The target was a transcriptional regulator.

Target sequence: MTYTTEQIKDIINNYPIYIKRIFELKRSYYENIMGGNTALYGIEATLPKGNGSNSDPVFNEINRILKTDKTITRLENKVKYIQNRWDRVIDERMAIVLSDKLSGYTIYDSAEKLDCSPQRISQIFNEIAELLKD

Starting minibinder: DIEPILAFWDQQKSELEKAAKKAKGKNAKKLLRYVMWAKVMRKNFADYGEENELDEDIVKEIRKEMKKFEKKLEKMVEEMEEEEEN

The predicted pose of the binder on its target:
């Protein structure tokens, strides 16, 4: 899986949102499967591995659950992309900027912490994205 | 329920900082990077806990993330010990 520099910047900027969204989706997933709906195991065991109908309430419920699972997987892959490449960030200033971004802080917060201009923080952020690019 | 989770990340941060002060060169830098990772995890879970109740299922998912961190840290420490022995 590869991303452009701009896509990596988007992932980093949205990382806190992805974390919250993943947990919200998992909560919804568990309420439908684990929170008292044992029929889902029976549904998986009895479903034909072929054509379901869009008007079938059981088929529609299974498709909704599968879409939620695919969304969780997509967001988790984005989060993992950053987490698996954390060790590339050896420079202390880059590590601070990345950490602040992933924690939801602004470039102004990083600029104050590092005693440099917000423009310099943006340059460091661009360098981080290039470093995490495959 | 959030307090034990935050305490886990605070403990990881403290232990990593102590180890980084004893370590030298690239190992100290690697340990400091994991300190930053623990801070990120703490902040994101703290923010989530402020806005949401943590039911049992979400706590289980968070504990899975804690275990993933511990496994990565254990692997990193094993690699550092091998380098020191060589």
């Amino acid at each position: 899986m590869t991303y452009t520099t701009e896509q990596i910047k988007d992932i980093i900027n949205n990382y806190p949102i992805y974390i919250k969204r993943i947990f919200e989706l998992k909560r919804s997933y568990y309420e439908n499967i684990m929170g008292g709906n044992t029929a889902l195991y029976g549904i998986e065991a009895t479903l034909p591995k072929g054509n379901g109908s869009n008007s079938d309430p059981v088929f529609n419920e299974i498709n909704r659950i599968l879409k939620t699972d695919k969304t969780i997987t997509r967001l988790e892959n984005k989060v993992k992309y950053i987490q698996n490449r954390w060790d590339r960030v050896i420079d202390e200033r880059m590590a601070i900027v990345l950490s602040d971004k992933l924690s939801g802080y602004t470039i102004y917060d990083s600029a104050e912490k590092l005693d440099c201009s917000p423009q310099r923080i943006s340059q460091i952020f661009n360098e981080i994205a290039e470093l995490l690019k495959d | 329920d959030i307090e034990p989770i935050l305490a886990f990340w605070d403990q990881q941060k403290s232990e990593l900082e102590k180890a980084a002060k004893k370590a030298k060169g690239k190992n100290a830098k690697k340990l400091l990077r994991y300190v930053m990772w623990a801070k990120v995890m703490r902040k994101n879970f703290a923010d989530y806990g402020e806005e949401n109740e943590l039911d049992e299922d979400i706590v289980k998912e968070i504990r899975k993330e804690m275990k993933k961190f511990e496994k990565k840290l254990e692997k990193m420490v094993e690699e550092m010990e091998e380098e020191e022995e060589n």

Every structure and every effect on binding below is a model's prediction, presumably a reasonable guess but not a measurement.

Per the run, Y48F appeared to boost predicted binding, and it became the working design. On the binder's second helix, Y48 had rested against the target's K20 and F23 and hydrogen-bonded to R27. Phenylalanine kept the F23 contact, while binder N52 took up hydrogen bonding to R27. The hydroxyl was presumably dispensable because another residue could serve that arginine.

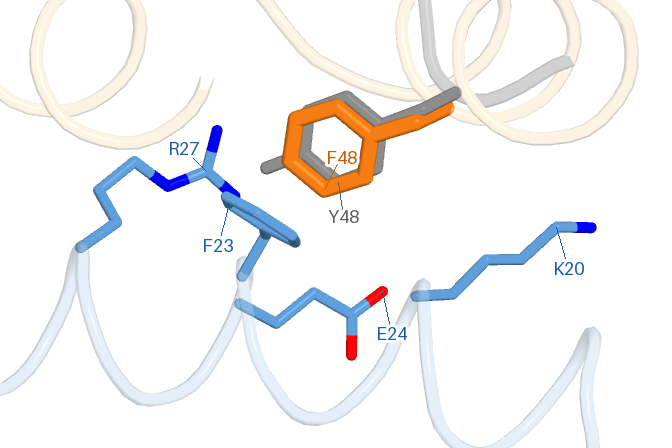
Y48F beside target K20, F23, E24 and R27, with the old side chain gray, the new one orange and target residues blue. Each close-up shows one of several predicted models, with close polar atoms joined by dashes; a bond that most other predictions lack is treated as absent in the text.

With M36V, predicted binding suffered, and the mutation was dropped. Methionine, also on helix 2, had reached the target's A95 and I96, whereas valine met W86 and S99. A short, branched side chain probably could not cover the same hydrophobic patch, and valine is also less suited to a helix.

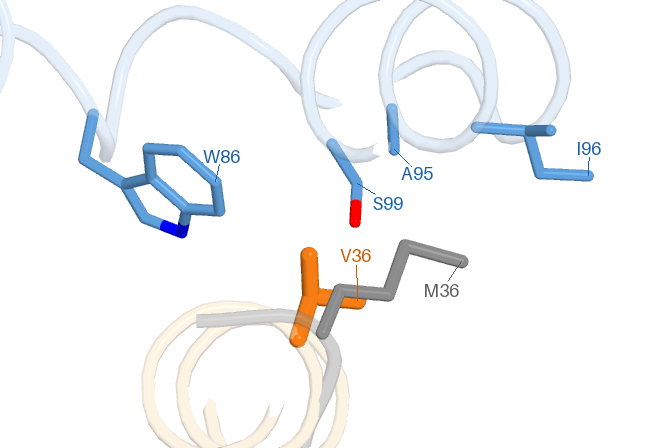
M36V with target W86, A95, I96 and S99.

Per the model, D57N+K72R probably enhanced recognition of the target, and both mutations were kept. On helix 3, N57 lay against target Y30 as aspartate had. K72 had only grazed target Q83, but arginine settled against it and hydrogen-bonded to its backbone and to N84. Arginine's reach and hydrogen-bond donors offered a plausible explanation, although removing the charge at 57 may also have helped.

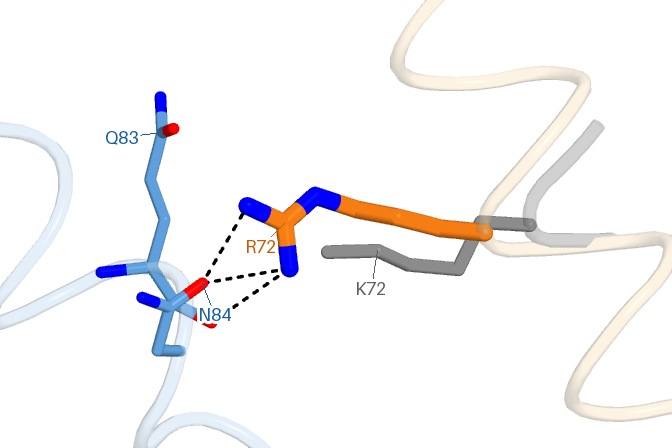
K72R with target Q83 and N84.

The binder carrying E61I underperformed the working design in predicted binding and was set aside. From helix 3, glutamate had lain along the target's F23, K26 and Y30, forming a salt bridge with K26 and a hydrogen bond with Y30. Isoleucine kept the packing and added R27, but could make neither polar bond. Extra nonpolar contact was apparently a poor exchange for a well-placed carboxylate.

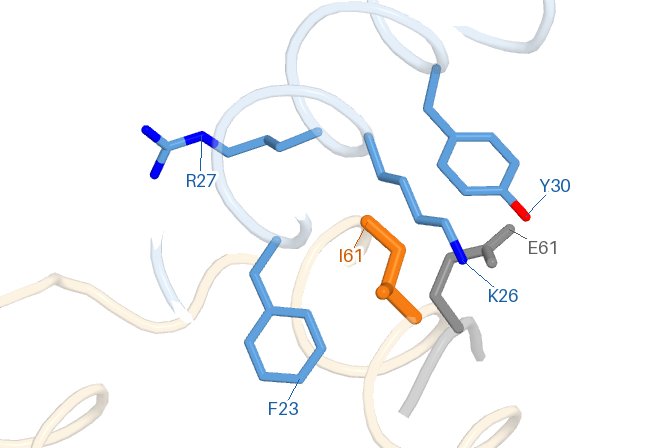
E61I with target F23, K26, R27 and Y30.

Judged against the working design, R33E+M36F conferred greatly diminished predicted binding and was rejected. On helix 2, R33 had hydrogen-bonded to the backbone of target D87 and V89. Glutamate engaged only W86 and put a negative charge near the acidic D87. F36 extended its contacts from target A95 to I96 and S99, but the whole binder shifted. The reversed charge, the bulky ring or both could have been responsible.

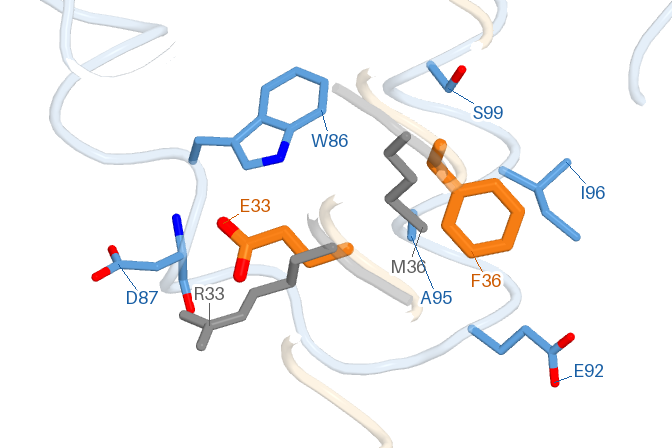
R33E+M36F with target W86, D87, A95, I96 and S99, the old binder laid onto the new pose.

In this run, K43L+N57L+R72Q appeared to compromise predicted binding severely and was discarded. Binder K43 had rested on target S103 and Y105, N57 on Y30, and R72 on Q83, with a hydrogen bond to N84. The variant could not be placed on the target with any confidence, so there were no new contacts to interpret and no way to apportion the loss.

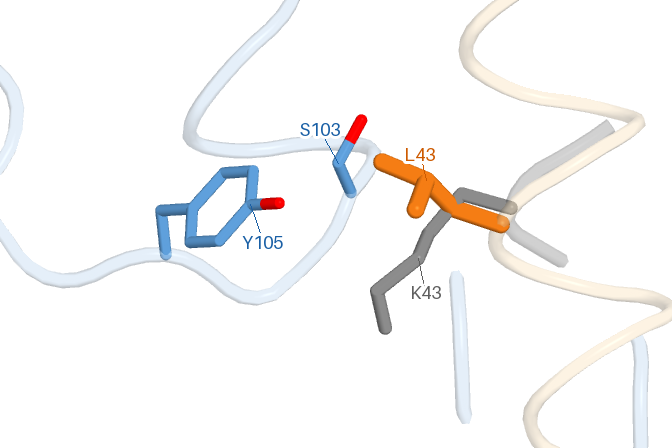
K43L with target S103 and Y105.

As for N52D, predicted binding suffered badly, so asparagine stayed. This residue, in the binder's loop between helices 2 and 3, had by then only brushed the target's E24 and R27. Aspartate formed a salt bridge with R27, so the contacts did not explain the loss. An added negative charge close to target E24 and the binder's own acidic loop may have cost more than the bridge returned.

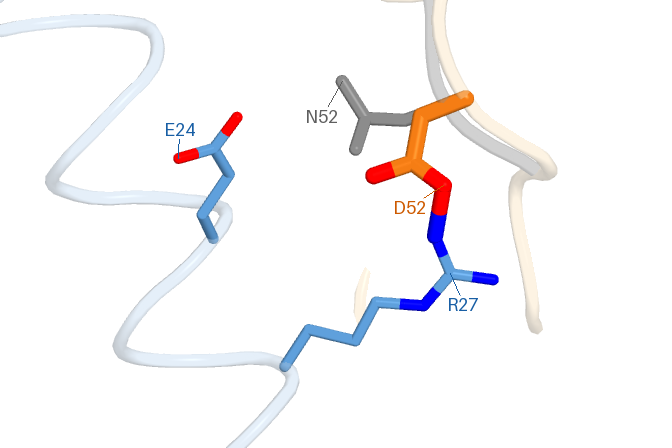
N52D with target E24 and R27.

According to the model, R33K+D55F+R72E probably impaired recognition and was not kept. K33 still touched target D87 but lost arginine's hydrogen bonds to the target backbone, and E72 had no lasting contact. In the binder's loop, F55 spread over target R27, Y30 and E31, where aspartate had hardly reached R27. That new surface seemingly did not make up for replacing both arginines.

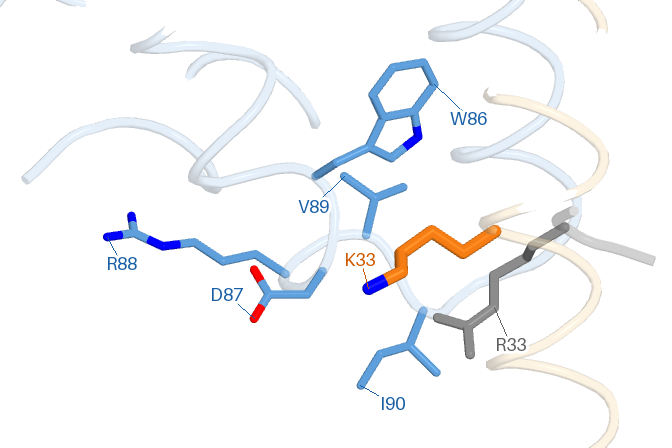
R33K with target W86, D87, R88, V89 and I90.

The R33F+F45Y+E51M variant fell far short of the working design in predicted binding and was abandoned. F33 lay on the target's V89, I90 and A95 but gave up the hydrogen bonds to the D87 and V89 backbone. Further along helix 2, Y45 met target F23 as phenylalanine had, while M51 touched K20 without glutamate's salt bridge. Lost polar pairing was a likely cost, though the added hydroxyl could also have hurt.

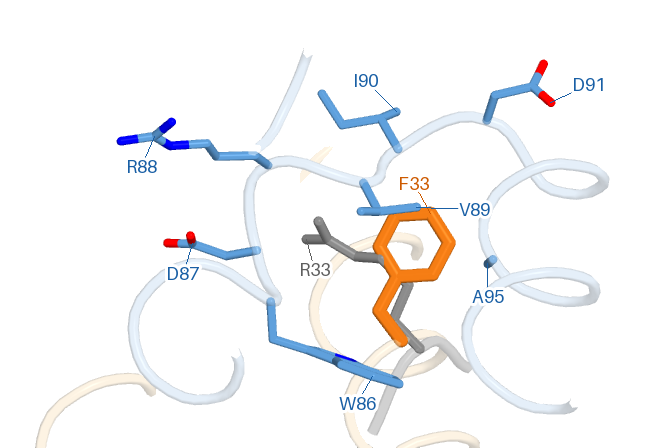
R33F with target W86, D87, V89, I90 and A95.

Relative to the working design, N57V+R72T conferred weaker predicted binding and was dropped. Valine preserved the contact with target Y30, but threonine lost arginine's hold on Q83 and N84. The shorter residue at 72 was the more visible cause, although placing two beta-branched residues in helix 3 may also have been unfavorable.

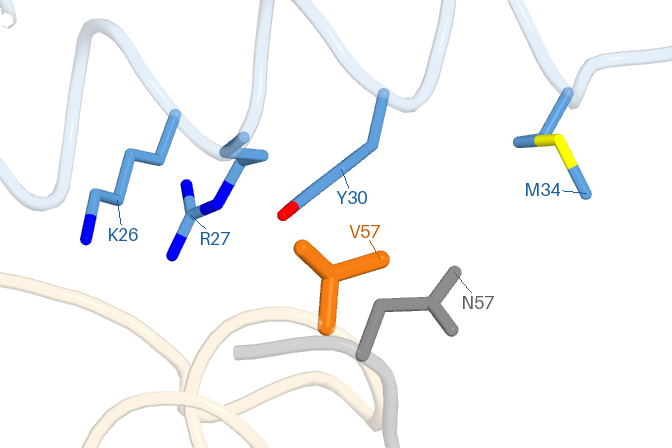
N57V with target K26, R27, Y30 and M34.

Per the run, W37R+M41Q appeared to boost predicted binding, and the pair entered the working design. On helix 2, W37 had leaned on target Q83 and W86. Arginine kept the W86 contact and added a salt bridge to D87, while binder R33 moved from D87 toward A95. Position 41 remained marginal, skimming target Q83 instead of Y15. Arginine plausibly suited an aromatic ring next to an acid, but its effect was not separated from that of Q41.

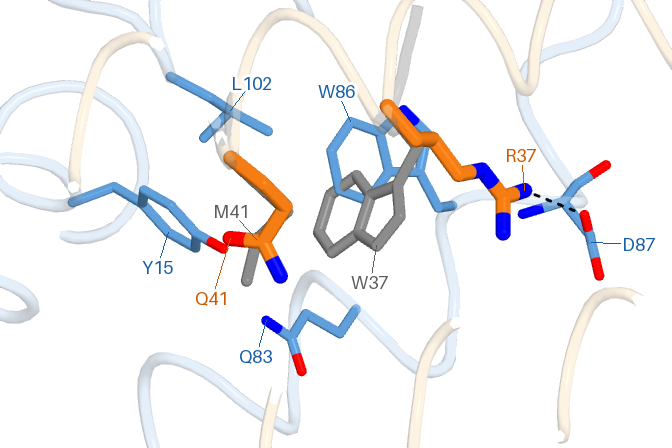
W37R+M41Q with target Y15, Q83, W86, D87 and L102.

When it came to R37W+E65A, predicted binding suffered heavily, and neither mutation was retained. Tryptophan regained target Q83 but surrendered the D87 salt bridge, and binder M36 and V40 lost contact with S99 and W86, respectively. On helix 3, E65 had only skirted target F23 and Q83, and alanine made no stable contact. The loss fitted a role for R37, without excluding one for E65.

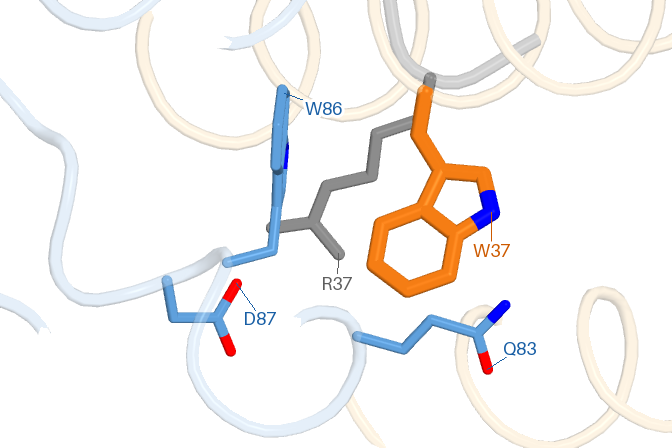
R37W with target Q83, W86 and D87.

Per the model, I58F+R72K probably impaired recognition greatly and was rejected. On helix 3, F58 lay against target K26 and R27 just as isoleucine had. R72 was now only weakly in touch with target Q83, and so was lysine. These similar contacts left the large drop unexplained, though the ring may have fitted less comfortably than isoleucine.

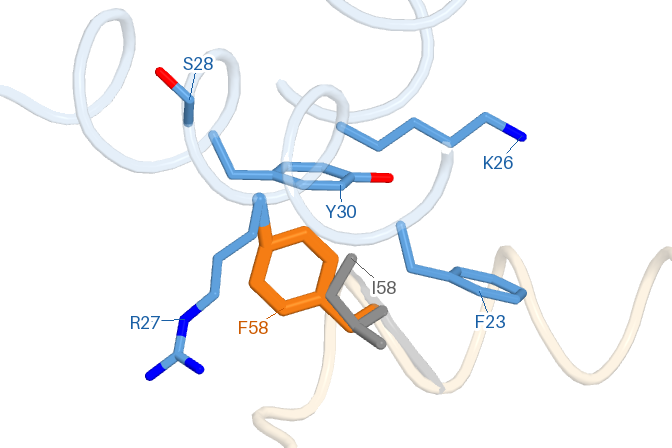
I58F with target F23, K26, R27 and Y30, the old binder laid onto the new pose.

Carrying R37I+F45L, the binder trailed the working design by a wide margin in predicted binding, so both mutations were discarded. I37 still touched target W86 and L45 still touched F23. However, the salt bridge to D87 disappeared, along with binder Y34's hydrogen bond to that aspartate and R33's packing against I90 and A95. A looser grip around D87 and the loss of an aromatic partner for F23 were both plausible costs.

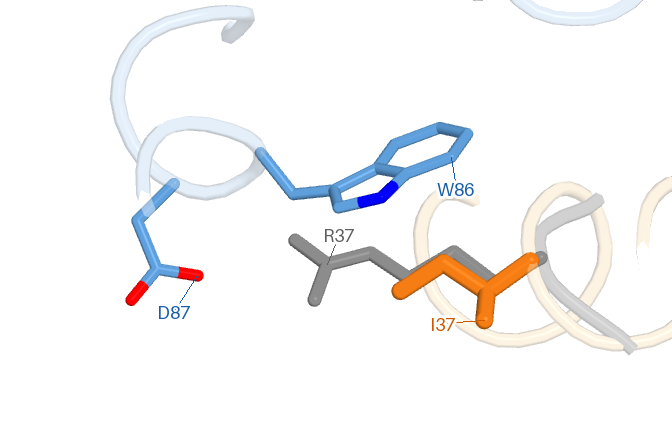
R37I with target W86 and D87.

Measured by prediction against the working design, N44D+E65R conferred much poorer binding and was set aside. From helix 2, N44 had packed against target I19 and hydrogen-bonded to the L102 backbone. Aspartate kept only glancing contacts, probably because it lacks the amide's donor group. R65 reached target F23 and paired with E76, but also brought its positive charge close to K26.

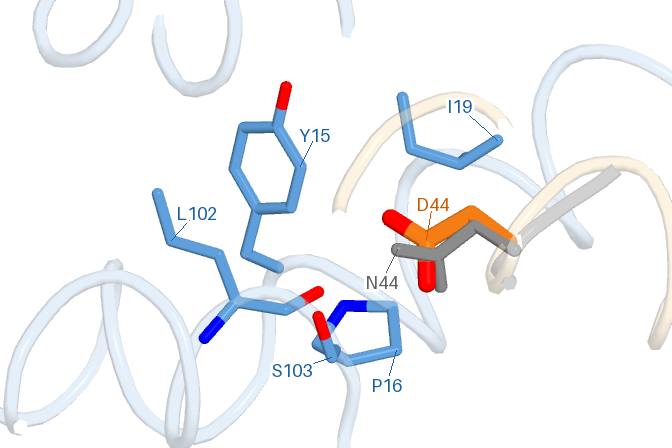
N44D with target Y15, P16, I19, L102 and S103, the old binder laid onto the new pose.

In this run, A28K+L54V+M76V appeared to improve predicted binding, and all three mutations were carried forward. The positions lay in the binder's helix 2, the following loop and helix 3, respectively, and none had persistent contact with the target before or after. The contacts therefore gave no explanation. An indirect effect on the binder's own packing or charge was possible.

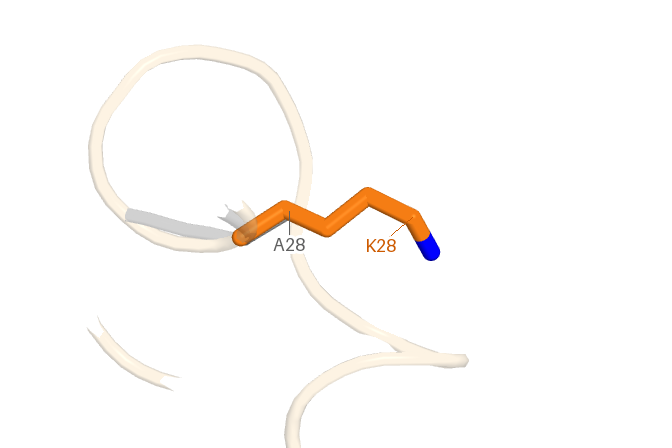
A28K, with no target residue close enough to be drawn.

On the matter of R37W+V40I, predicted binding suffered, and the working design stood. W37 touched the target's Q83, W86 and L102 but could not form a salt bridge with D87, and binder Y34 also let go of that aspartate. On helix 2, I40 retained valine's contacts with target S99 and L102 but lost W86. Larger hydrophobic residues apparently did not compensate for leaving D87 without those partners.

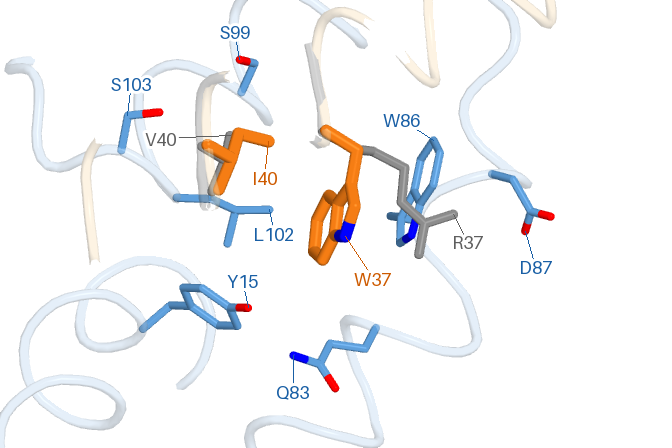
R37W+V40I with target Q83, W86, D87, S99 and L102.

By the model's estimate, F45Y+I58L probably impaired recognition and was not adopted. Tyrosine kept the contact with target F23. Leucine turned toward F23 as well, leaving the K26 and R27 side chains that isoleucine had covered, and binder E61 lost its own contact with F23. Side-chain shape at 58 may have mattered even at equal size, though the hydroxyl at 45 was again a possible contributor.

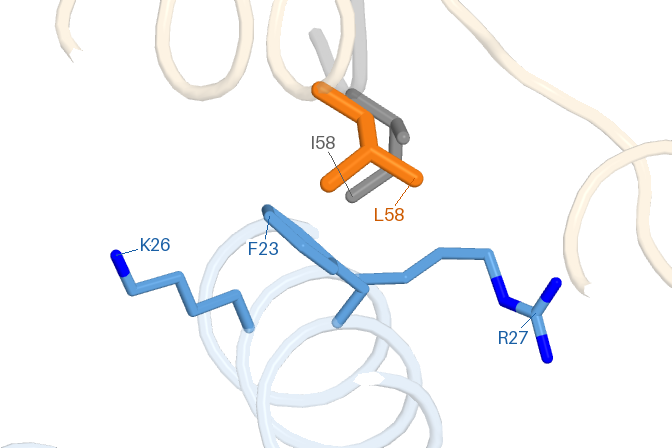
I58L with target F23, K26 and R27.

The binder with R37W+N44H underperformed the working design in predicted binding and was dropped. Histidine preserved the contact with target I19 and the hydrogen bond to the L102 backbone, and added Y15. Tryptophan once more traded the D87 salt bridge for packing against Q83 and L102. Since H44 kept asparagine's interactions, position 37 was the likelier source of the loss.

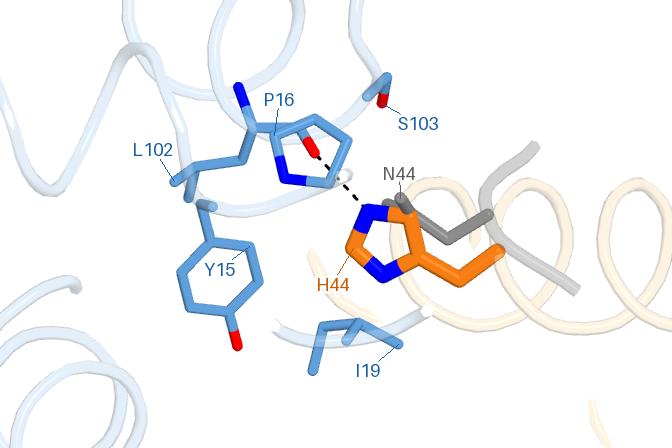
N44H with target Y15, P16, I19, L102 and S103.

The best design overall carried A28K+W37R+M41Q+Y48F+L54V+D57N+K72R+M76V. Its predicted binding was far better than that of the starting design, and its interface was modelled with confidence.

Final sequence: DIEPILAFWDQQKSELEKAAKKAKGKNKKKLLRYVMRAKVQRKNFADFGEENEVDENIVKEIRKEMKKFEKRLEKVVEEMEEEEEN

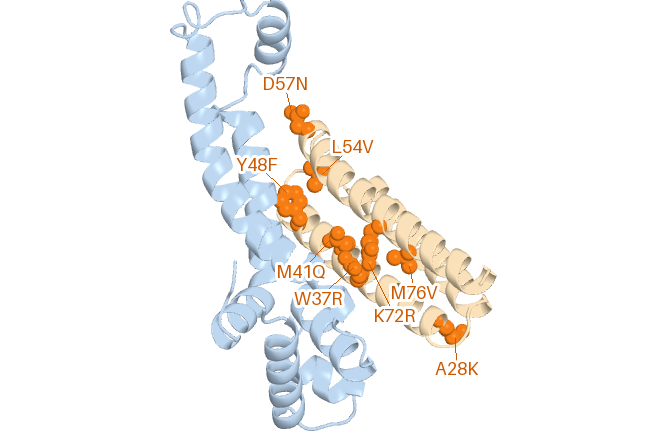
The whole final complex, with the target pale blue, the binder pale orange and side chains that differ from the start as orange spheres.

Around the target's W86 and D87, the predictions favored arginines on the binder. In the best design, R37 lay against W86 and paired with D87, which also received a salt bridge from R72 and a hydrogen bond from Y34, while R33 rested on I90 and A95. Every variant that replaced one of these arginines fared worse, although each carried other mutations too. Nearby, the target's A95, I96, S99 and L102 were covered by the binder's long, flexible M36 and compact V40. Binder position 44 appeared to need a hydrogen-bond donor for the L102 backbone, and K43 lay along target S103 and Y105.

Around target F23, the predictions favored nonpolar packing from binder F45, F48 and I62, with I58 against the target's K26 and R27. Binder carboxylates served the bordering lysines, E51 at K20 and E61 at K26 and its neighbor Y30. They disfavored shortening 36 to valine, making 61 hydrophobic and placing aspartate at 52, each of which lowered predicted binding on its own. More generally, they disfavored trading an established polar bond for extra hydrophobic surface, and a new salt bridge did not by itself guarantee a gain.